# Side-chain requirements of a minibinder for a GCR1-like domain

A protein surface built from both helices and loops poses a mixed chemical problem. A binder must cover its nonpolar side chains while compensating the charged and backbone groups that lose contact with water. The site studied here, on the Transcription activator GCR1-like domain-containing protein of Penicillium, was such a surface.

Target sequence: MFVSLPPPDDPPADPPISPPQHPNKHLRKLGAPCSADLPITAAFGFIAQQRGWKQGSKTWKRNWNACMNDEYDRLIGYRAANLATWQELCAKVGLNNSFKSINQCKKALALVHINLVDLLDCWDSDYTPTRFKSKKALAAYTEEKHKFFGRDIAKQDKVLRVLLRKLL

Starting minibinder, 79 residues: MSKLERELLGTFNRFSERLARMAAELERAYKAQAAKLSSEVERGELFLKFMKFYADFAEKQKRQFLNDVRQKIERAKAQ

Co-folded model of the target and the binder:
């Protein structure tokens, strides 16, 4: 078995450490030489397979949540919560991106049921996440696909609080 | 070429690129791990594990692609 992307304990590795590491902080910390172009769930799935983590196991869940939290921060959470950020968020979920106020954006988003992990997966693509008919449908999908996202309330920014109201 | 056709071909190109990217990642990982195995049978079993992963990934990408195509066609019908 190839040494599954362990952190190096040995003398310095060869100079060409793969420069196309995925920009996700958690995957980089794992020493995961995974293409930067892959969507986050595909990159995580590849690494989980290499490490032998079974979906739903304690190790899988811990790493999944850390990975998805870092991806949110990378794509969305670093941004100032200004009108432009809210307008872009509306666009990414297939809504009007020309609302004149943050409150208009929030009201429109409150009517949409999407999985946050799907949003992260689609962020740099021309796909939009699936919009569910109801909160119940979203919850069933989230559980079936193991696409959970969790963060302590004290650490949630204003954008994240709005997005998480669509999940159970 | 029509606007709809351009959009659909763009979607297909991105779908194809994702498949090619994952195949390249899996090939690189396979070669690195197979080099550590002395048994031809063990190498074959490793190859099978990678192909099963790719098949699942490709099926998910196909479903997303077809859904996106359907949505774009439905939007065009509304005009």
């Amino acid at each position: 078995m190839f040494v599954s992307l362990p952190p190096p304990d040995d003398p310095p590795a060869d100079p060409p450490i793969s420069p196309p590491q995925h920009p996700n902080k958690h995957l980089r910390k794992l020493g995961a030489p995974c293409s930067a172009d892959l969507p986050i769930t595909a990159a995580f799935g590849f690494i989980a397979q290499q490490r032998g983590w079974k979906q739903g196991s304690k190790t899988w869940k811990r790493n999944w949540n850390a990975c998805m939290n870092d991806e949110y921060d990378r794509l969305i959470g670093y941004r100032a919560a200004n009108l432009a950020t809210w307008q872009e968020l509306c666009a990414k979920v297939g809504l009007n991106n020309s609302f004149k106020s943050i409150n208009q954006c929030k009201k429109a988003l409150a009517l949409v049921h999407i999985n946050l992990v799907d949003l992260l997966d689609c962020w740099d693509s021309d796909y939009t996440p699936t919009r569910f008919k109801s909160k119940k449908a979203l919850a069933a999908y989230t559980e079936e696909k193991h696409k959970f996202f969790g963060r302590d309330i004290a650490k949630q920014d204003k954008v994240l609080r709005v997005l998480l109201r669509k999940l159970l | 070429m029509s606007k709809l056709e351009r959009e659909l071909l763009g979607t297909f190109n991105r779908f194809s690129e994702r498949l090619a990217r994952m195949a390249a990642e899996l090939e690189r990982a396979y070669k690195a791990q197979a080099a550590k195995l002395s048994s031809e049978v063990e190498r074959g079993e490793l190859f099978l594990k990678f192909m099963k992963f790719y098949a699942d990934f490709a099926e998910k990408q196909k479903r997303q692609f077809l859904n996106d195509v359907r949505q774009k066609i439905e939007r065009a019908k509304a005009q």

However plausible, the structures and binding effects described here were all computed rather than measured. Each round introduced mutations into the best binder so far, called the template. Residues belong to the binder unless assigned to the target.

## 1. Arg18Lys

Arg18, in helix 1, had no assignable contacts because the starting design could not be placed reliably on the target. Were the binder to adopt Arg18Lys, the predicted result would be a loss of binding. The variant's placement was also uncertain, leaving the loss unexplained, and the template was kept.

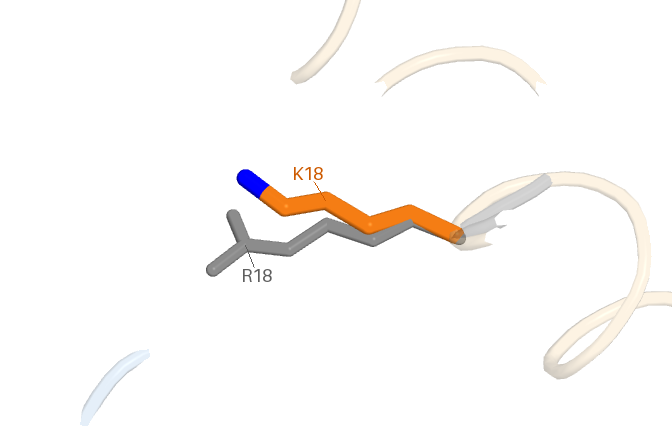
Arg18Lys, with the old binder overlaid on the new pose, shows the old side chain in gray and the new in orange, with no target residue (otherwise blue) near enough to draw. Here and below, any dashes link polar atoms that lie close in one sampled model; a bond that most other predictions lack is treated as absent in the text.

## 2. Phe53Asp

Phe53, in helix 2, likewise had no defined partners. If Phe53Asp was made, the binder was expected to bind worse. No dependable pose emerged to explain why, although a carboxylate is generally costlier to bury than a phenyl ring. Phe53 stayed.

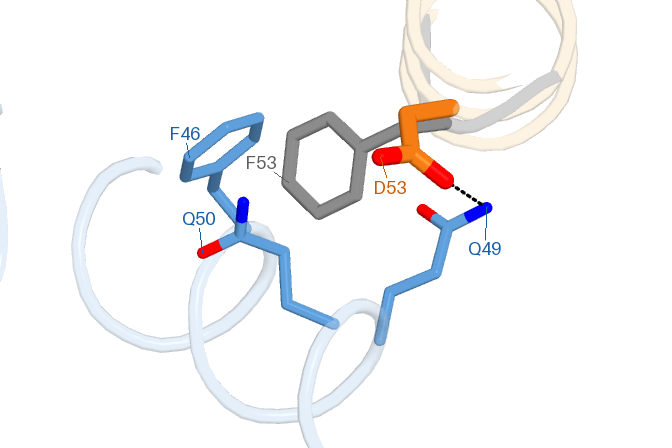
Phe53Asp is shown beside target Phe46, Gln49 and Gln50, with the old binder overlaid on the new pose.

## 3. Arg14Thr and Asp68Thr

Arg14 in helix 1 and Asp68 in helix 2 had no established contacts. With Arg14Thr and Asp68Thr, the modelled association seemed to improve. A credible pose appeared in which both threonines lay against target Tyr127, and Thr68 hydrogen-bonded to the backbone of target Thr128. Small, neutral side chains may have suited this loop, though neither mutation could be credited alone. Both entered the template.

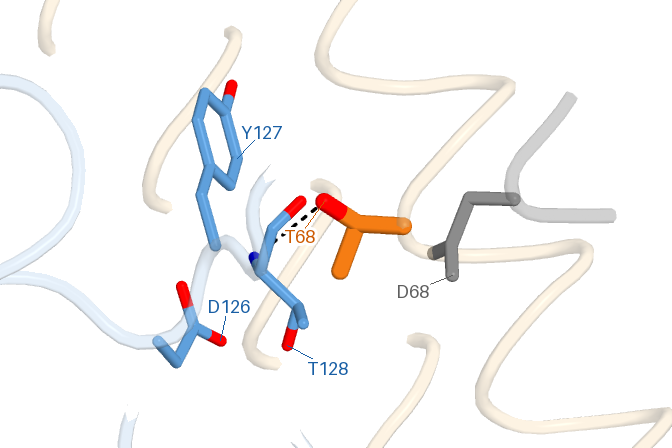
Asp68Thr is shown with target Asp126, Tyr127 and Thr128.

## 4. Glu25Phe

Glu25, in helix 1, touched target Ser35 and hydrogen-bonded to its backbone. With Glu25Phe, the binder ranked far above the template in predicted binding. The ring met target Pro33, Ser35, Leu38 and Phe46, and covering this largely nonpolar patch probably outweighed the lost hydrogen bond. Nearby, Phe50 gained contact with target Phe46 as Ala29 loosened, and Gln33 hydrogen-bonded to target Gln50. Phe25 was carried forward.

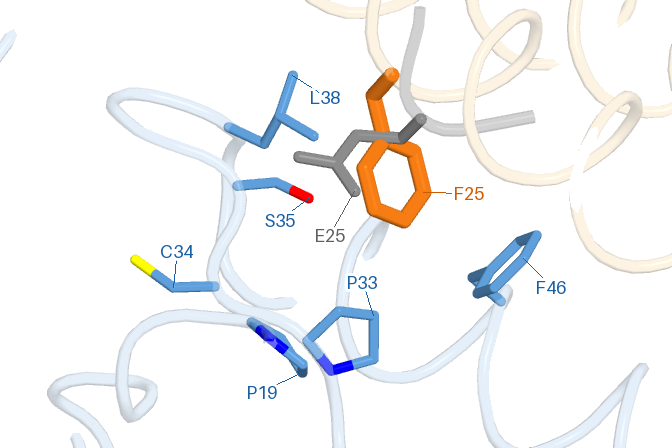
Glu25Phe is shown with target Pro33, Ser35, Leu38 and Phe46.

## 5. Ala20Gln, Phe57Tyr and Phe65Glu

Ala20 in helix 1 had no regular partner. In helix 2, Phe57 touched target Pro39 and Ala42, and Phe65 touched target Tyr127. The computed binding outlook for Ala20Gln, Phe57Tyr and Phe65Glu was strongly negative. The pose shifted, Tyr57 kept only target Ala42, and neither Gln20 nor Glu65 engaged the target. Lost aromatic packing was a plausible cause, and the set was dropped.

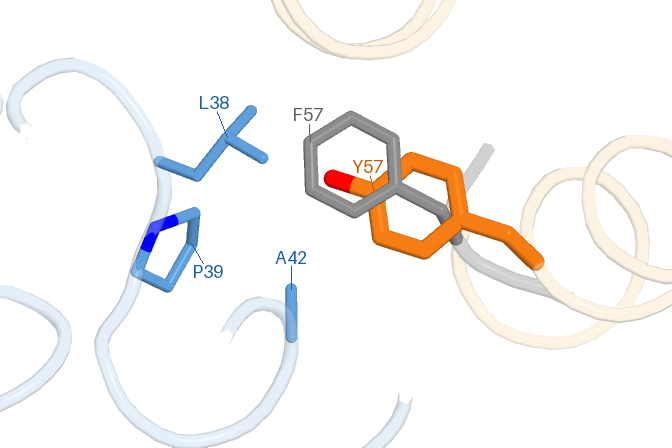
Phe57Tyr is shown with target Leu38, Pro39 and Ala42.

## 6. Phe25Trp, Gln71Arg and Arg75Phe

Phe25 occupied the nonpolar patch. In helix 2, Gln71 touched target Thr128 and hydrogen-bonded to the backbone of target Pro129, while Arg75 grazed target Gly94. Were the binder to adopt Phe25Trp, Gln71Arg and Arg75Phe, the predicted result would be a large loss of binding. Trp25 additionally reached target Ala43, Phe75 remained peripheral, and Arg71 lay against target Arg131. Charge repulsion or the larger ring may have been responsible. None was retained.

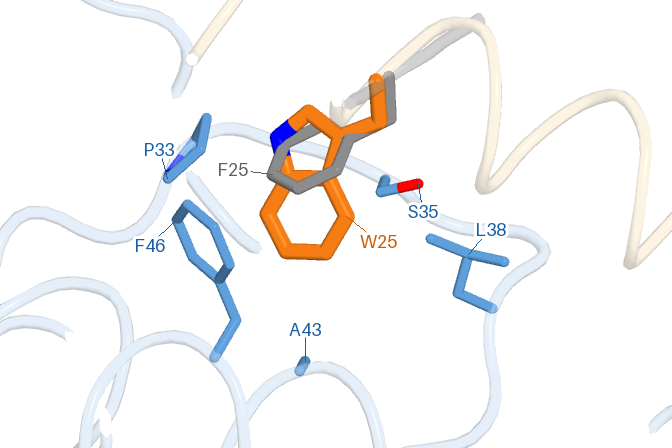
Phe25Trp is shown with target Pro33, Ser35, Leu38, Ala43 and Phe46.

## 7. Glu17Ala, Phe25Val and Gln71Glu

Glu17 in helix 1 made no lasting contact, whereas Phe25 covered the patch and Gln71 held the target backbone. If Glu17Ala, Phe25Val and Gln71Glu were made, the binder was expected to bind about equally well. Val25 kept only target Pro33, and Ala17 and Glu71 had no stable partners. New contacts, including Arg18 with the backbone of target Asp37 and Arg21 with target Leu38, perhaps compensated. The template stood.

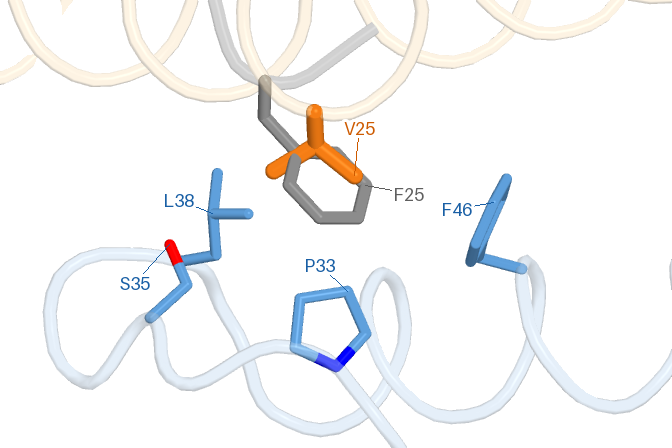
Phe25Val is shown with target Pro33, Ser35, Leu38 and Phe46.

## 8. Glu7Lys, Phe53Pro and Gln71Leu

Glu7 in helix 1 was unengaged, Phe53 rested on target Gly45 and Phe46, and Gln71 met target Thr128 and Pro129. With Glu7Lys, Phe53Pro and Gln71Leu, the modelled association seemed to deteriorate sharply. Lys7 brushed target Asp126, Pro53 scarcely reached target Gln49, and Leu71 kept target Thr128 but made no hydrogen bond. Proline may have strained helix 2 besides removing a ring, though its effect was not isolated. All three were discarded.

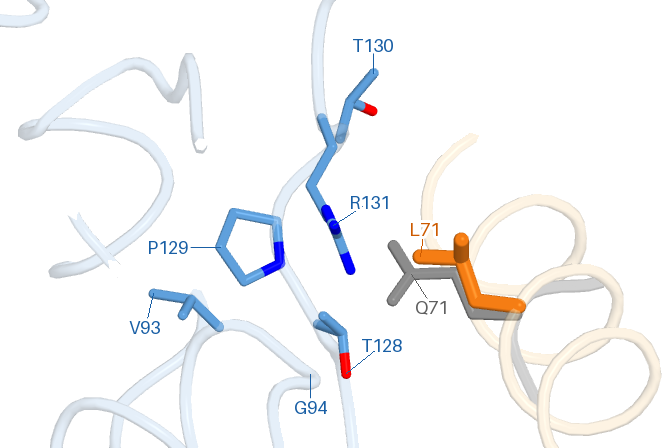
Gln71Leu is shown with target Gly94, Thr128 and Pro129.

## 9. Leu26Tyr

Leu26, in helix 1, sat against target Phe46. With Leu26Tyr, the binder ranked far below the template in predicted binding. The complex could no longer be modelled reliably, suggesting that the bulkier, more polar phenol did not fit. Leu26 stayed.

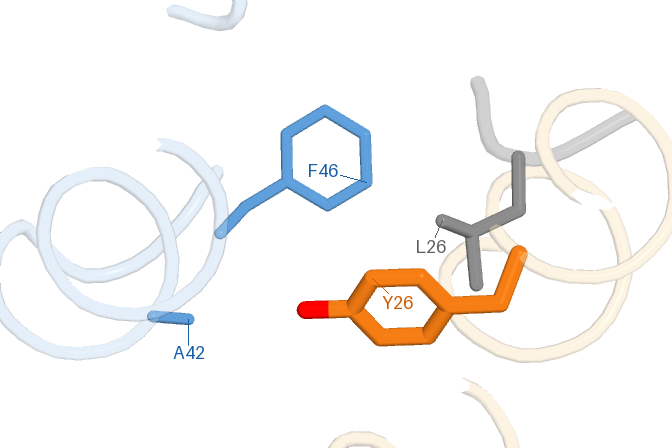
Leu26Tyr is shown with target Ala42 and Phe46.

## 10. Ala29Glu, Gln64His and Gln71Met

Ala29 in helix 1 grazed target Phe46, Gln64 in helix 2 touched target Tyr127, and Gln71 met target Thr128 and Pro129. The computed binding outlook for Ala29Glu, Gln64His and Gln71Met was positive. Glu29 reached target Pro33 and Phe46, His64 kept target Tyr127, and Met71 lay against target Gly94 and Thr128. Phe25 also gained target Cys34. Broader packing probably helped, and all three joined the template.

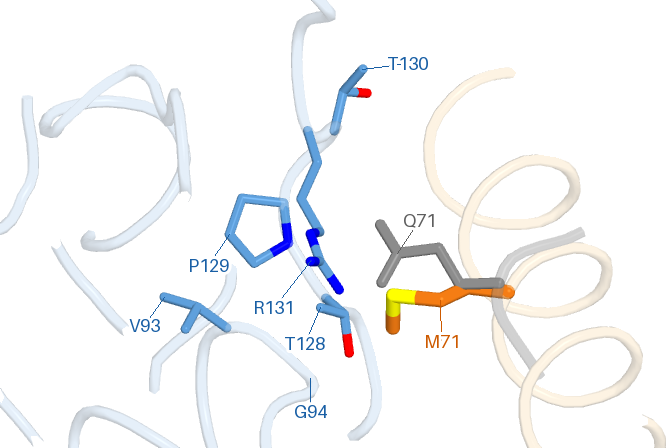
Gln71Met is shown with target Gly94, Thr128 and Pro129.

## 11. Glu27Gly and Phe53Tyr

Glu27 in helix 1 skimmed target Ser4 and Leu5, and Phe53 covered target Gly45 and Phe46. Were the binder to adopt Glu27Gly and Phe53Tyr, the predicted result would be a loss of binding. Gly27 lost contact, while Tyr53 hydrogen-bonded to the backbone of target Ala42 and Phe46 but left target Gly45. Glycine may have weakened helix 1, or the new bonds may not have repaid the hydroxyl's desolvation. Neither was kept.

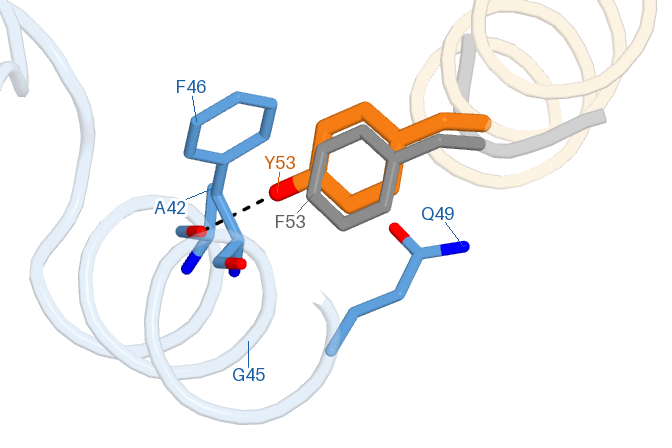
Phe53Tyr is shown with target Ala42, Gly45, Phe46 and Gln49.

## 12. Phe25Leu and Phe53Leu

Phe25 and Phe53 both contacted target Phe46 and its surroundings. If Phe25Leu and Phe53Leu were made, the binder was expected to bind far worse. Leu25 hardly reached the patch, Leu53 moved to target Gln49, and the shifted pose lost hydrogen bonds to target Asp121 and Asp126. Hydrophobicity alone apparently could not replace the two rings. The template was unchanged.

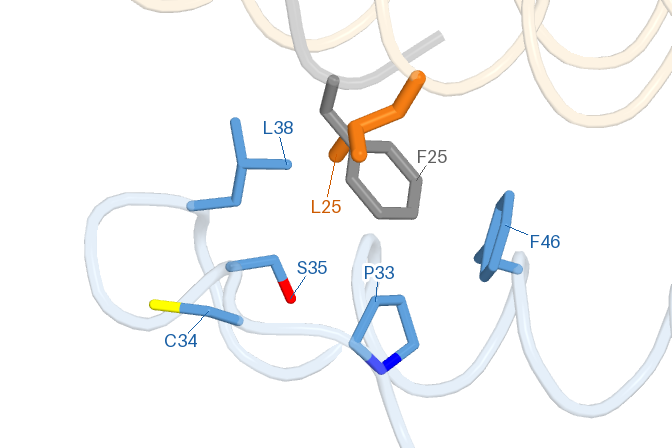
Phe25Leu is shown with target Pro33, Cys34, Ser35, Leu38 and Phe46.

## 13. Ala23Leu, Phe25Tyr and Glu27Asp

In helix 1, Ala23 had no consistent partner, Phe25 filled the patch, and Glu27 skimmed the target's N-terminal segment. With Ala23Leu, Phe25Tyr and Glu27Asp, the modelled association seemed to deteriorate greatly. Leu23 and Asp27 both reached target Phe2, and Tyr25 exchanged target Cys34 for Ser35. These contacts did not explain the loss, although burying a hydroxyl may have contributed. The set was dropped.

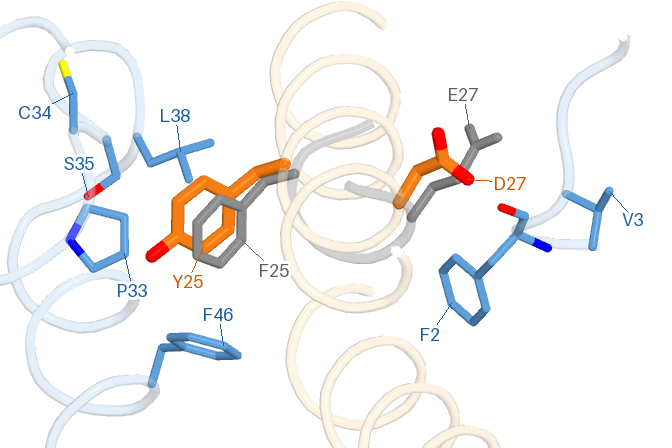
Phe25Tyr and Glu27Asp are shown with target Phe2, Pro33, Leu38 and Phe46.

## 14. Met71Gln

Met71 lay against target Gly94 and Thr128. With Met71Gln, the binder ranked roughly alongside the template in predicted binding. Glutamine gave up target Gly94 but regained the hydrogen bond to target Pro129, apparently an even trade. The gain in round 10 therefore probably owed more to Glu29, His64 or both. Met71 remained.

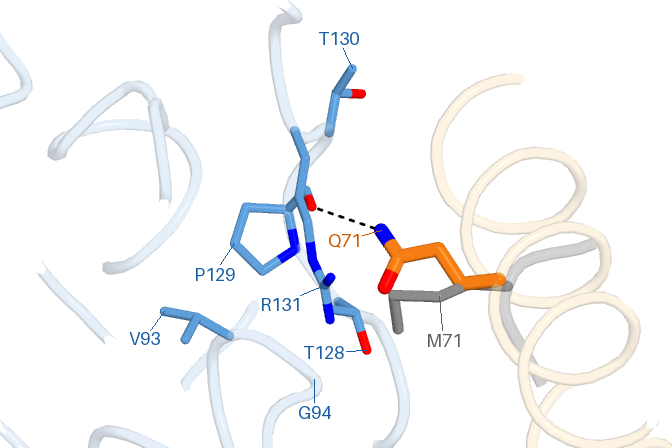
Met71Gln is shown with target Gly94, Thr128 and Pro129.

## 15. Thr14Arg, Phe25Val and Met51Ser

Thr14 touched target Ser125 and Tyr127 and hydrogen-bonded to the backbone of target Asp126. Phe25 covered the patch, and Met51 in helix 2 touched target Phe2. The computed binding outlook for Thr14Arg, Phe25Val and Met51Ser was strongly negative. Arg14 formed a salt bridge with target Asp126, but Val25 only grazed target Ser35, Ser51 disengaged, and Thr11 and Arg18 lost hydrogen bonds. The salt bridge presumably could not offset these losses. None was adopted.

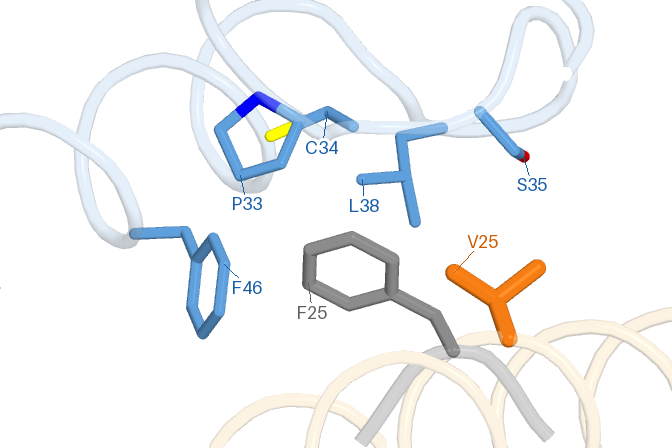
Phe25Val is shown with target Pro33, Cys34, Ser35, Leu38 and Phe46.

## 16. Phe12Tyr

Phe12, in helix 1, made no persistent target contact. Were the binder to adopt Phe12Tyr, the predicted result would be essentially no change in binding. Tyr12 was equally unengaged, which probably explained the tolerance. Phe12 was retained.

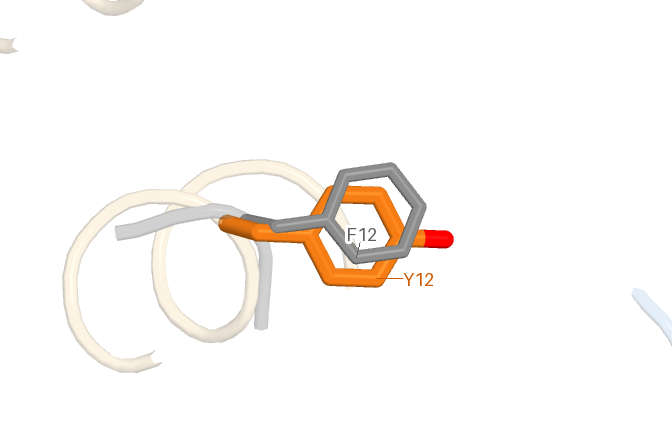
Phe12Tyr is shown with no target residue near enough to draw.

## 17. Glu29Tyr and His64Ser

Glu29 touched target Pro33 and Phe46, and His64 touched target Tyr127. If Glu29Tyr and His64Ser were made, the binder was expected to bind worse. Both replacements kept those partners, but Phe25 lost target Cys34 and Leu38, and Thr14 lost its hydrogen bond to target Asp126. The cost may thus have been indirect. Neither was kept.

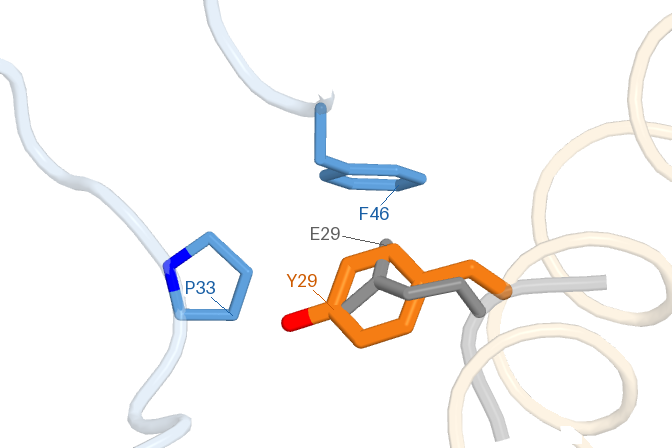
Glu29Tyr is shown with target Pro33 and Phe46.

## The preferred interface

The best design was the template from round 10, carrying Arg14Thr, Glu25Phe, Ala29Glu, Gln64His, Asp68Thr and Gln71Met. Its interface was modelled with confidence, and its predicted binding far exceeded that of the start.

Final sequence: MSKLERELLGTFNTFSERLARMAAFLEREYKAQAAKLSSEVERGELFLKFMKFYADFAEKQKRHFLNTVRMKIERAKAQ

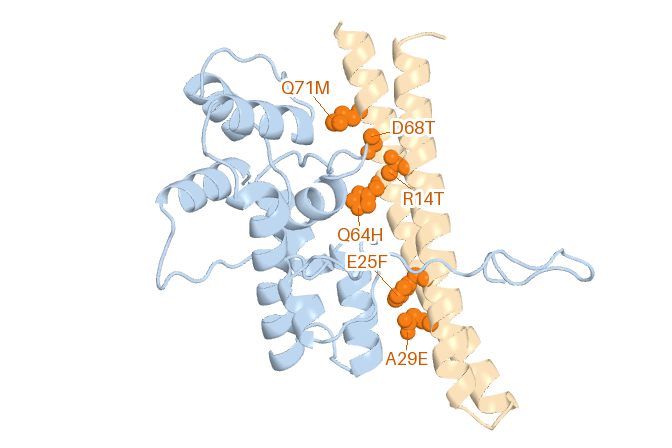
The final complex is shown with the target in pale blue, the binder in pale orange and side chains differing from the start as orange spheres.

The predictions favored a binder that engaged two regions. Around target Pro33, Leu38, Ala42 and Phe46, they favored nonpolar packing by Phe25, Leu26, Phe53 and, less certainly, Phe57, with Glu29 alongside. Phe25 gave the clearest individual gain, although valine was tolerated there in one combination. At the loop around target Tyr127, they favored small, hydrogen-bonding threonines at positions 14 and 68 and the rings of His64 and Phe65, all on evidence from combined mutations. Position 71 accepted methionine or glutamine.

The clearest choices to avoid were tyrosine at position 26 and aspartate at 53. Combined mutations also cautioned against larger or hydroxylated rings at 25, proline within helix 2, and positive charge beside target Arg131. Overall, the predictions favored preserving well-fitted packing and hydrogen bonds to the target's loop backbone over simply adding contacts.